# A minibinder against a helix-turn-helix protein

The target is a helix-turn-helix domain-containing protein from Pseudomonadota.

Target sequence: MQTKEFGKRLRAARERSNLTQERLGMELGVSKTTVSSWELGNDPPRFSYLLELKRVLDVSLDELVYGHDADLREAQTITTSDDGEVALIKAYRRLTIKRRKALLGLIEE

Starting binder sequence: MTLEELVKEILKEYFPDVKDHHLDAVIFMFVQHVKKAKKIKDDEELSEETLEKLEKVVRKILRDDEKDIKKIVKEMEKSR

Predicted structure:
């Protein structure tokens, strides 16, 4: 996922809300230049602004991040009562990030 | 391992009971901030040395922005 794609979706959402960059900036407490930088993909907004963008633009965060394809995603939850699978998951969670990568490389090939 | 995969593993460690797709927006934002700071290409496989350095960066961002990140995750859990 690229910052430019997020910025394009942000601009589209702002335009659908009939807001200028200046007006959106006023709603968020940031400058027009800051909004422009987000939309051009030069800077990502800080985490604190994501929820405000969702509220002001009446858009899901999934839509902003992944666009139309976000509606096609389904929840990926895996549950198990199998003792072997539980033991495997627990062992995996004890591994360092480096070792998790090595393990996944081994079993996913 | 890519930067996206590294961020996902760290966030899953921190949010073990949250569904994977509910972390997507936070993963995306983490990746964008780290890529800007470190000029990492999309889908670039990261060397072992680079991964160790970036893990520290990701964990620092997580600590610094913890309150906002938790709010975003909670909001994502309200979606589908």
């Amino acid at each position: 996922m690229q910052t430019k794609e997020f910025g394009k979706r942000l601009r589209a959402a702002r335009e659908r809300s009939n807001l200028t960059q200046e007006r959106l900036g006023m709603e968020l407490g940031v400058s027009k230049t800051t909004v422009s930088s987000w939309e051009l993909g030069n800077d990502p907004p800080r985490f604190s602004y994501l929820l405000e963008l969702k509220r002001v633009l009446d858009v899901s965060l999934d839509e902003l991040v992944y666009g139309h394809d976000a509606d096609l995603r389904e929840a990926q939850t895996i549950t198990t009562s199998d003792d072997g699978e539980v033991a495997l998951i627990k062992a995996y969670r004890r591994l360092t990030i480096k070792r998790r990568k090595a393990l996944l490389g081994l079993i996913e090939e | 391992m890519t930067l996206e995969e590294l961020v996902k593993e760290i966030l899953k460690e921190y949010f073990p009971d949250v569904k994977d797709h509910h972390l997507d927006a936070v993963i995306f934002m983490f990746v964008q901030h780290v890529k800007k700071a470190k000029k990492i290409k999309d889908d670039e496989e990261l060397s072992e040395e680079t991964l160790e350095k970036l893990e520290k960066v990701v964990r620092k961002i997580l600590r610094d922005d913890e309150k906002d990140i938790k709010k975003i995750v909670k909001e994502m859990e309200k979606s589908r």

However plausible they look, all the structures and binding effects described here are computed predictions, not measurements.

## The rim of the interface

Round 1 changes the binder's D to L at position 24 and D to A at position 42. D24, in helix 2, lies against target Y66 and forms a salt bridge with target R73, while D42, in a loop, makes no lasting contact. Against the starting design, the variant ties on predicted affinity. L24 rests on both target residues and makes a backbone hydrogen bond to Y66, and binder A25 settles against target V65. These gains may offset the lost salt bridge. The starting design remains the current lead, since only improvements are carried forward.

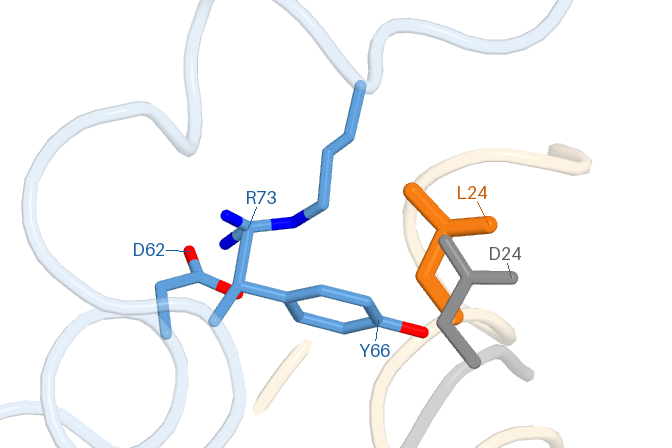
D to L at position 24 beside target D62, Y66 and R73, with the old side chain gray, the new one orange and target residues blue. In every panel, a dashed line is a polar contact in that particular model; some don't hold up in repeat predictions, and the text doesn't count them.

Round 2 tries D to T at position 42 and I to Y at position 61, where the helix 3 isoleucine grazes target F47. With these edits, the modelled complex seems just as tightly bound. Neither new residue holds on to the target. Contacts appear elsewhere, including binder V26 on target F47 and a salt bridge from binder E52 to target K98, but bring no evident benefit.

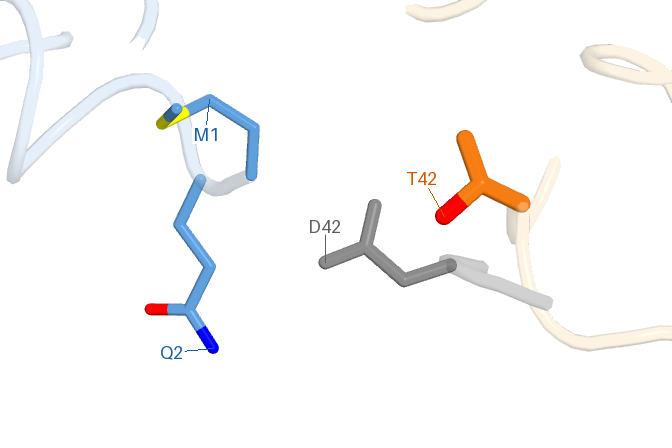
D to T at position 42, with target M1 and Q2.

Round 3 makes two helix 3 edits, E to I at position 75 and M to V at position 76. E75 lies along target L51 and K54, pairing with the lysine's charge, and M76 meets target L61. The binder is now predicted to bind less readily. I75 keeps only nonpolar contact with K54, and the shorter V76 scarcely reaches target L61 and D62. Lost charge pairing and thinner packing could both contribute.

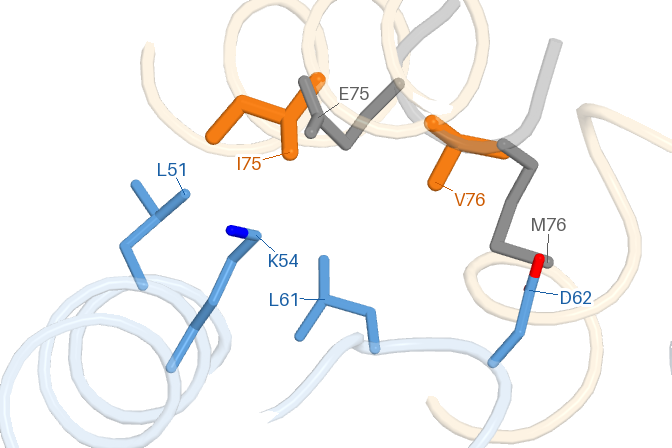
E to I at position 75 and M to V at position 76, with target L51, K54, L61 and D62.

Round 4 pairs L to F at position 6 with D to N at position 42. Of the old residues, only L6, in helix 1, touches the target, at I97. Against the current lead, predicted affinity is level. F6 has no stable contact, and N42 merely brushes target M1, so the contact with I97 appears dispensable.

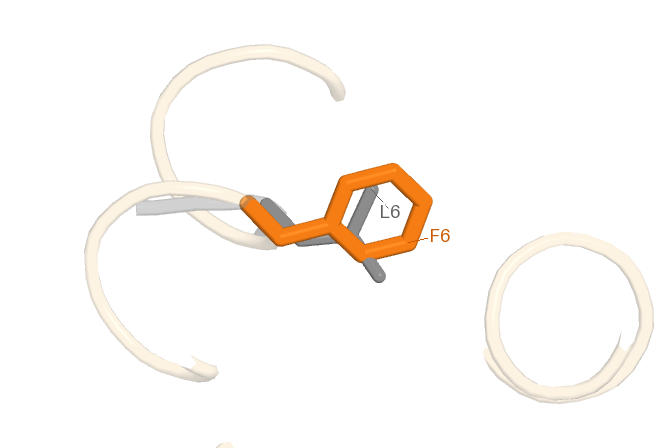
L to F at position 6, with the old binder laid onto the new pose and no target residue near enough to draw.

## Around target F47 and out to helix 1

Round 5 changes Q to D at position 32 and D to L at position 65. Q32, in helix 2, hydrogen-bonds to target T3 and rests on target P44, while D65, in helix 3, leans on target F47. With this pair, the complex is predicted to be far more loosely bound. No reliable bound arrangement emerges, so the new contacts are unknown. An added negative charge near target D43 may be unwelcome, or leucine may crowd F47.

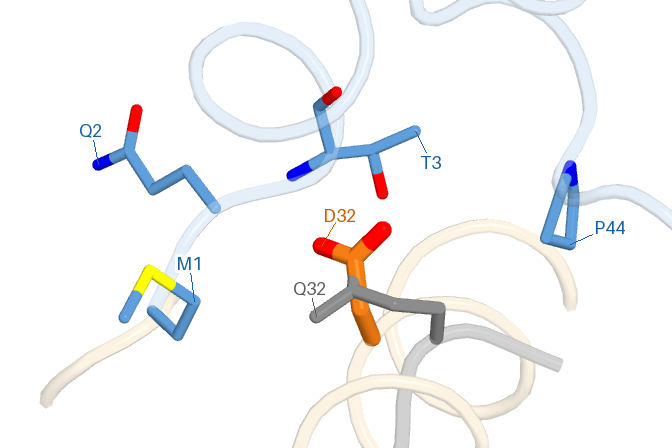
Q to D at position 32, laid onto the earlier design's pose, with target M1, Q2, T3 and P44.

Round 6 tries D to K at position 65 and I to D at position 72. Both old residues touch target F47 from helix 3, and I72 also reaches target L50 and L51. The binder is now expected to bind far less readily, and it cannot be placed on the target with confidence. Burying aspartate among nonpolar side chains would cost it its surrounding water, a likely penalty, although the long, charged lysine may share the blame.

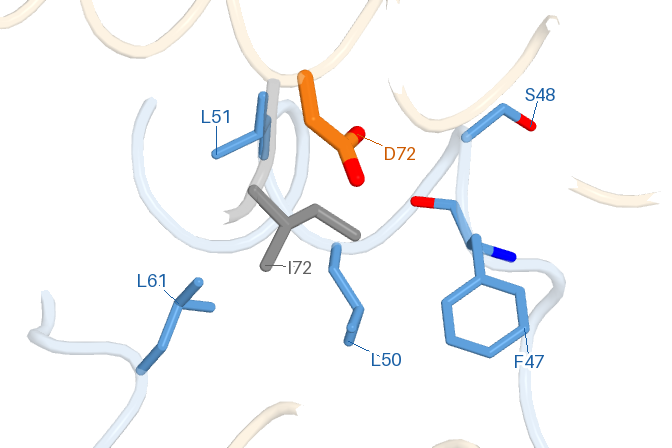
I to D at position 72, laid onto the earlier design's pose, with target F47, S48, L50, L51 and L61.

Round 7 reverses two charges, with E to K at position 9 and R to E at position 59. E9, in helix 1, forms a salt bridge with target R100, and R59, in helix 3, skims target I97. The variant ties with the current lead on computed affinity. Neither replacement keeps a steady contact, which suggests that this salt bridge contributes little.

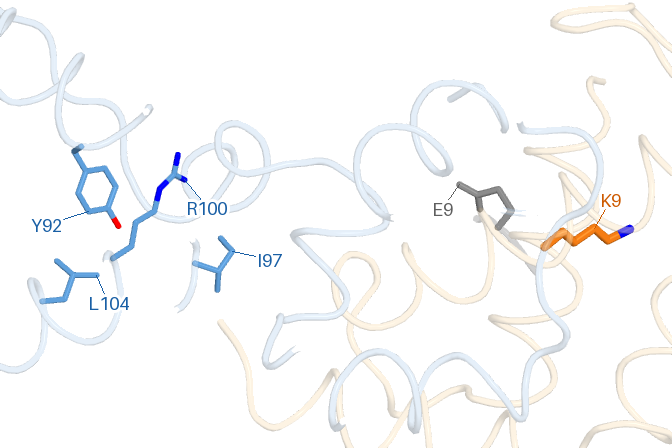
E to K at position 9, with target Y92, I97, R100 and L104.

## The nonpolar face of helices 2 and 3

Round 8 changes M to Q at position 1 and A to V at position 25. M1, at the chain's tip, lies on target I97, and A25, in helix 2, only just reaches target V65. With these edits, the modelled complex seems more tightly bound, and this variant becomes the current lead. Q1 lets go of the target, while V25 fits against target L61 and V65, and binder M29 gains contact with target F6. Valine's extra methyl groups plausibly fill a nonpolar gap, though neither edit is tested alone.

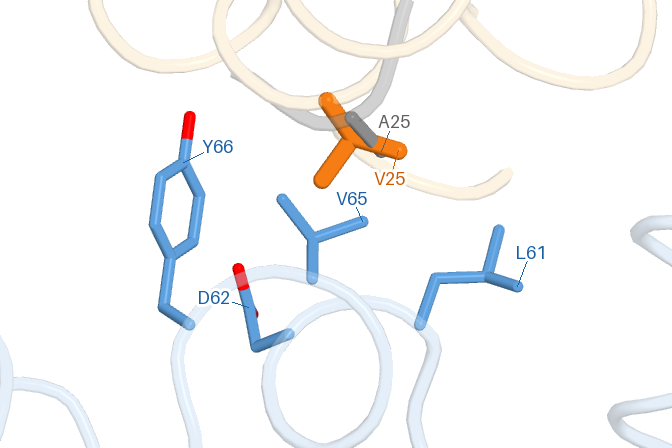
A to V at position 25, with target L61, D62, V65 and Y66.

Round 9 combines H to Q at position 21 with D to A at position 65. H21, in helix 2, has no regular partner on the target, whereas D65 sits against target F47. The binder is now predicted to bind more readily, and both edits join the current lead. Q21 stays free, and A65 still touches F47. The contacts alone do not explain the gain, but a small, uncharged side chain may suit the aromatic ring better than a carboxylate does.

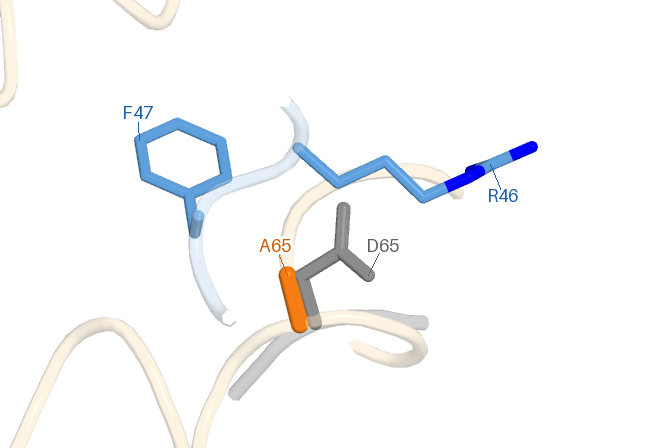
D to A at position 65, with target R46 and F47.

Round 10 changes M to F at position 29 and E to D at position 75. M29, in helix 2, nestles among target F6, F47 and L50, and E75 spans target L51 and K54. Against the current lead, the variant wins on predicted affinity and takes its place. F29 keeps methionine's partners and adds target P45 and V65. D75 preserves the packing and the K54 salt bridge, while binder M76 slips off target L61. A broad, rigid ring filling the nonpolar patch is the likelier cause, but the shorter acid may also help.

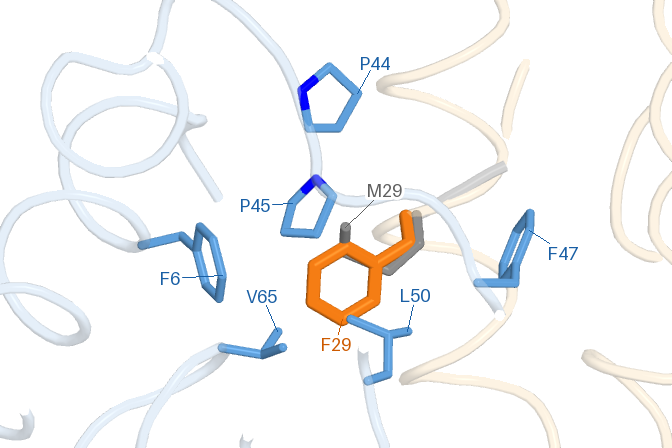
M to F at position 29, with target F6, P44, P45, F47, L50 and V65.

Round 11 tries F to I at position 30 and E to K at position 49. F30, in helix 2, touches target F47, and E49, in helix 3, has no lasting contact. With both edits, the computed complex seems as tightly bound as before. I30 still meets F47 and K49 stays unengaged, though binder F29 loses contact with target P45. Position 30 apparently does not need an aromatic ring.

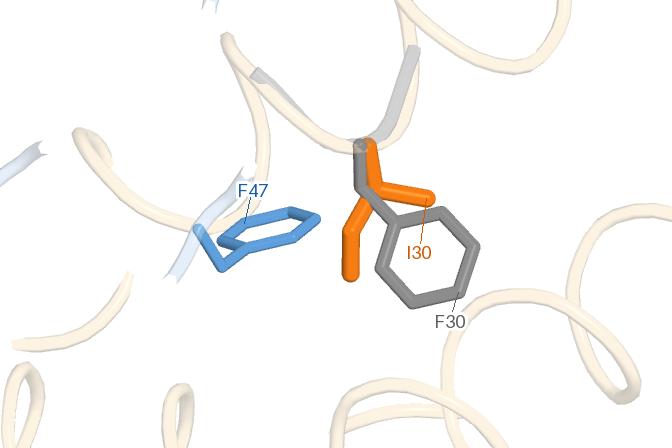
F to I at position 30, with target F47.

## Polar contacts and their neighbours

Round 12 changes I to T at position 27 and D to H at position 75. I27, in helix 2, makes no steady target contact, while D75 touches target L51 and pairs with target K54. The binder is now expected to bind far less readily. H75 keeps the packing but trades the salt bridge for a hydrogen bond, and binder R80 loses its salt bridge to target D62. Weaker charge pairing may be only part of so large a drop: T27 has no target contact either, but its polar group could unsettle the binder's own core.

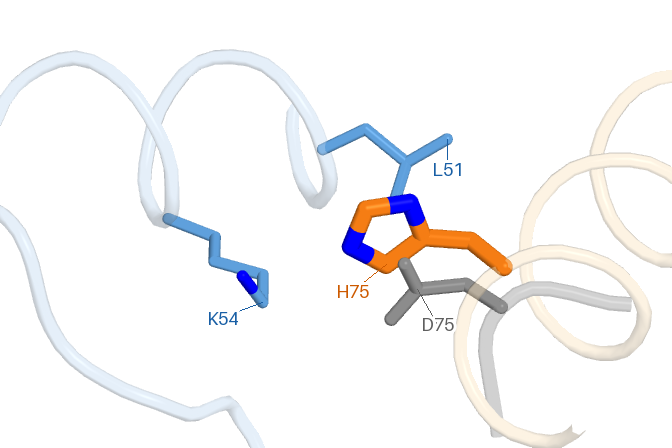
D to H at position 75, with target L51 and K54.

Round 13 pairs K to L at position 19 with Q to A at position 32. K19 is a loop residue without a target partner, and Q32 touches target P44 and hydrogen-bonds to target T3. Against the current lead, the variant ties on predicted affinity. L19 remains free, A32 keeps only P44, and binder F28 gains contact with T3. The hydrogen bond seems either unimportant or easily compensated.

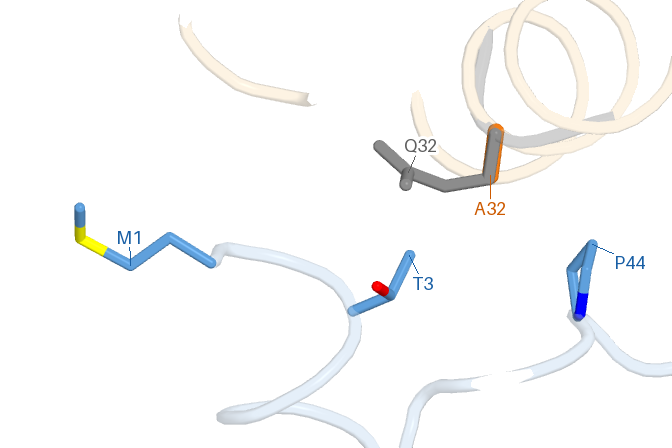
Q to A at position 32, with target M1, T3 and P44.

Round 14 changes D to F at position 24 and Q to H at position 32. D24 holds target Y66 and R73 but sits near the like charge of target E74, and Q32 meets target T3 and P44. With these edits, the modelled complex seems more loosely bound. F24 keeps the Y66 contacts without the R73 salt bridge, H32 touches T3 and P44 without a hydrogen bond, and binder R80 loses its pairing with target D62. Since L24 and A32 each give up the same polar bond at their position without apparent cost, the bulky rings or the disturbance at R80 are likelier causes.

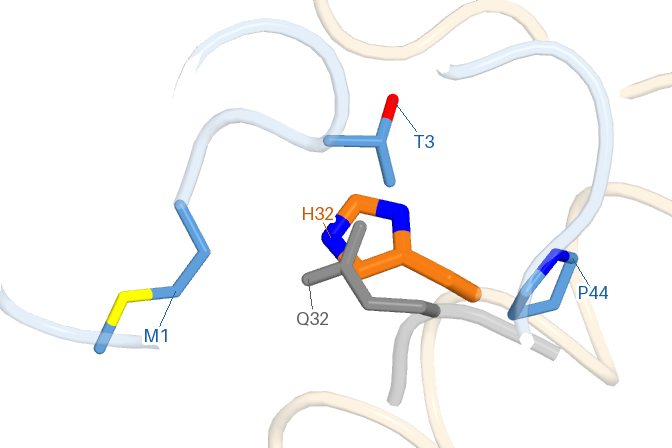
Q to H at position 32, with target M1, T3 and P44.

Round 15 tries V to M at position 25 and F to Y at position 29. V25 rests on target L61, and F29 lies among target F6, P45, F47, L50 and V65. The binder is now predicted to bind less readily. M25 extends to target V65 and Y66, and Y29 hydrogen-bonds to the backbone of P45. Neighbouring contacts shift, with binder F28 exchanging target F6 for Y66, and binder Q32 leaving target T3 and P44 for Q2. The larger side chains may push helix 2 out of its seat, outweighing the contacts they add.

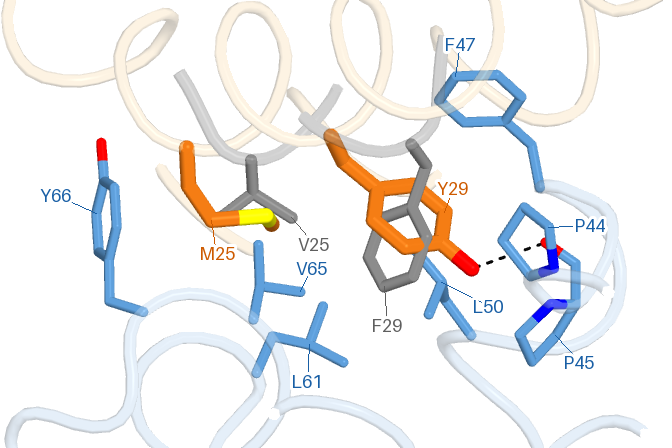
F to Y at position 29 and V to M at position 25, with target P45, F47, L50, L61, V65 and Y66.

## The outer surface and the C-terminal edge

Round 16 changes K to F at position 8, in helix 1, and D to P at position 20, at the start of helix 2. Neither old residue engages the target. The variant matches the current lead on computed affinity. The new residues make no steady contact either, and proline is probably tolerated because a helix's first turn accommodates it well.

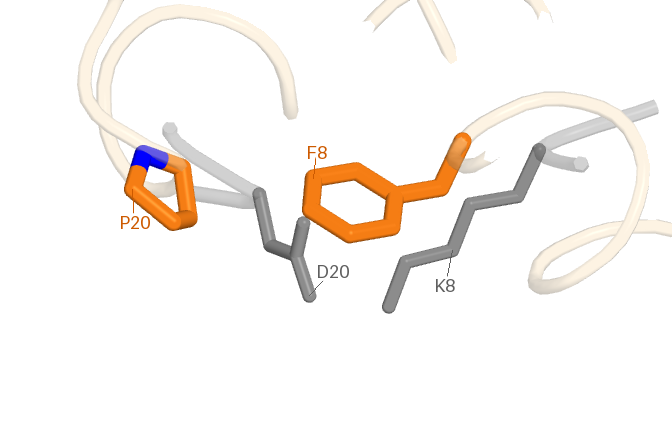
D to P at position 20 and K to F at position 8, with no target residue near enough to draw.

Round 17 combines D to S at position 75 with R to Q at position 80. D75 touches target L51 and forms a salt bridge with target K54, while the terminal R80 pairs with target D62 and E74. With these edits, the predicted complex seems more loosely bound. S75 offers only a hydrogen bond to K54, and Q80 has no lasting contact. Neutral side chains appear unable to replace the complementary charges at one or both sites.

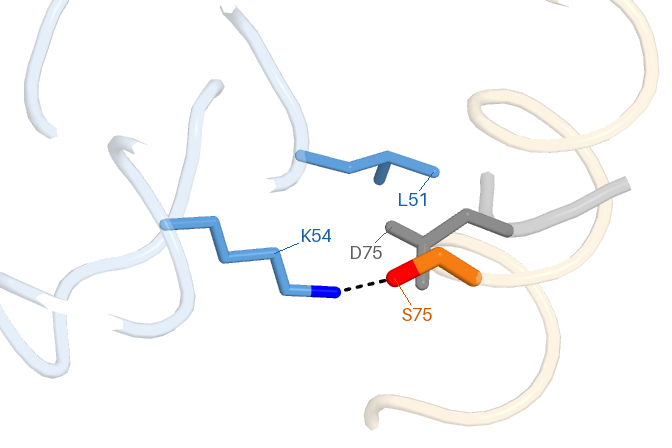
D to S at position 75, with target L51 and K54.

Round 18 tries E to L at position 9 and M to Q at position 76. In the current lead, E9 has no stable target partner and M76 only grazes target D62. The binder is expected to bind as before. L9 stays free, Q76 brushes target L61 and D62, and binder S79 gains a hydrogen bond to target K54. Both edited positions seem peripheral in this design.

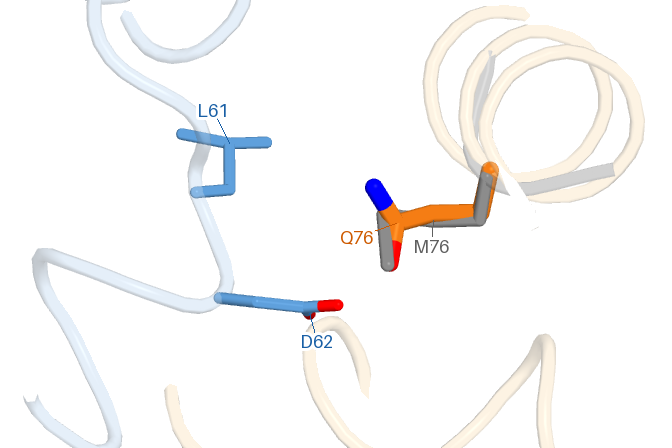
M to Q at position 76, with target L61 and D62 and the old binder laid onto the new pose.

Round 19 changes K to I at position 36 and R to H at position 80. K36, in helix 2, forms a salt bridge with target D43 and hydrogen-bonds to the backbone of target N42, while R80 pairs with target D62 and E74. Against the current lead, the variant loses on predicted affinity. I36 merely rests on target P44, and H80 makes hydrogen bonds in place of arginine's salt bridges. Removing positive charge opposite these acids is the probable cause, though the edits cannot be separated.

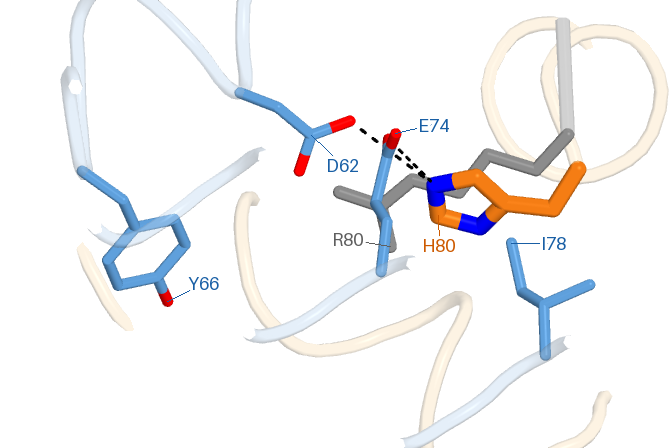
R to H at position 80, with target D62, Y66, E74 and I78.

## The whole interface

The best design overall is the lead from round 10, predicted to bind far better than the start and modelled with a confident interface. It carries M to Q at position 1, H to Q at position 21, A to V at position 25, M to F at position 29, D to A at position 65 and E to D at position 75.

Final binder sequence: QTLEELVKEILKEYFPDVKDQHLDVVIFFFVQHVKKAKKIKDDEELSEETLEKLEKVVRKILRDAEKDIKKIVKDMEKSR

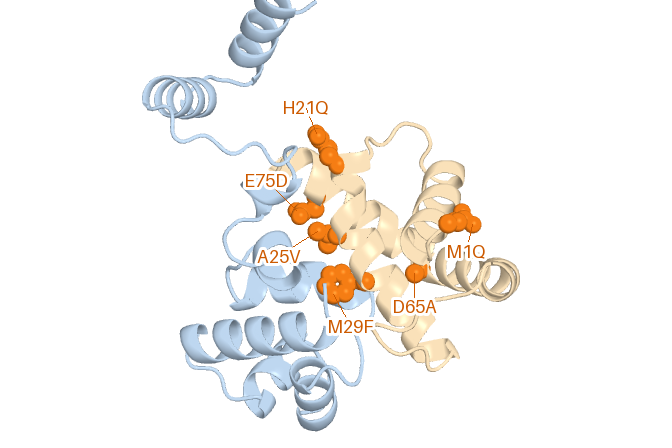
The whole final complex, with the target pale blue, the binder pale orange and side chains that differ from the start as orange spheres.

The predictions favor a closely fitted nonpolar centre built from binder helices 2 and 3. It has valine at position 25 against target L61, phenylalanine at 29 among target F6, P45, F47, L50 and V65, and a small, neutral residue at 65 beside F47. Binder F30, H33, I69 and I72 also surround that ring, with isoleucine an acceptable substitute at 30. Binder F28, H33, D68 and I69 contact the target but are never edited, so their preferences are untested.

Around this centre, the predictions favor complementary charges: an acid at binder position 75 for target K54, lysine at 36 for target D43, and arginine at 80 for target D62 and E74. Helix 1 and the loop positions 19 and 42 tolerate the changes tried. Because the edits come in pairs, each warning is an inference, but the predictions argue against charge at 65 or 72, aspartate at 32, rings at 24 and 32, further bulk at 25 and 29, a polar residue at 27, and neutral replacements at 36, 75 and 80.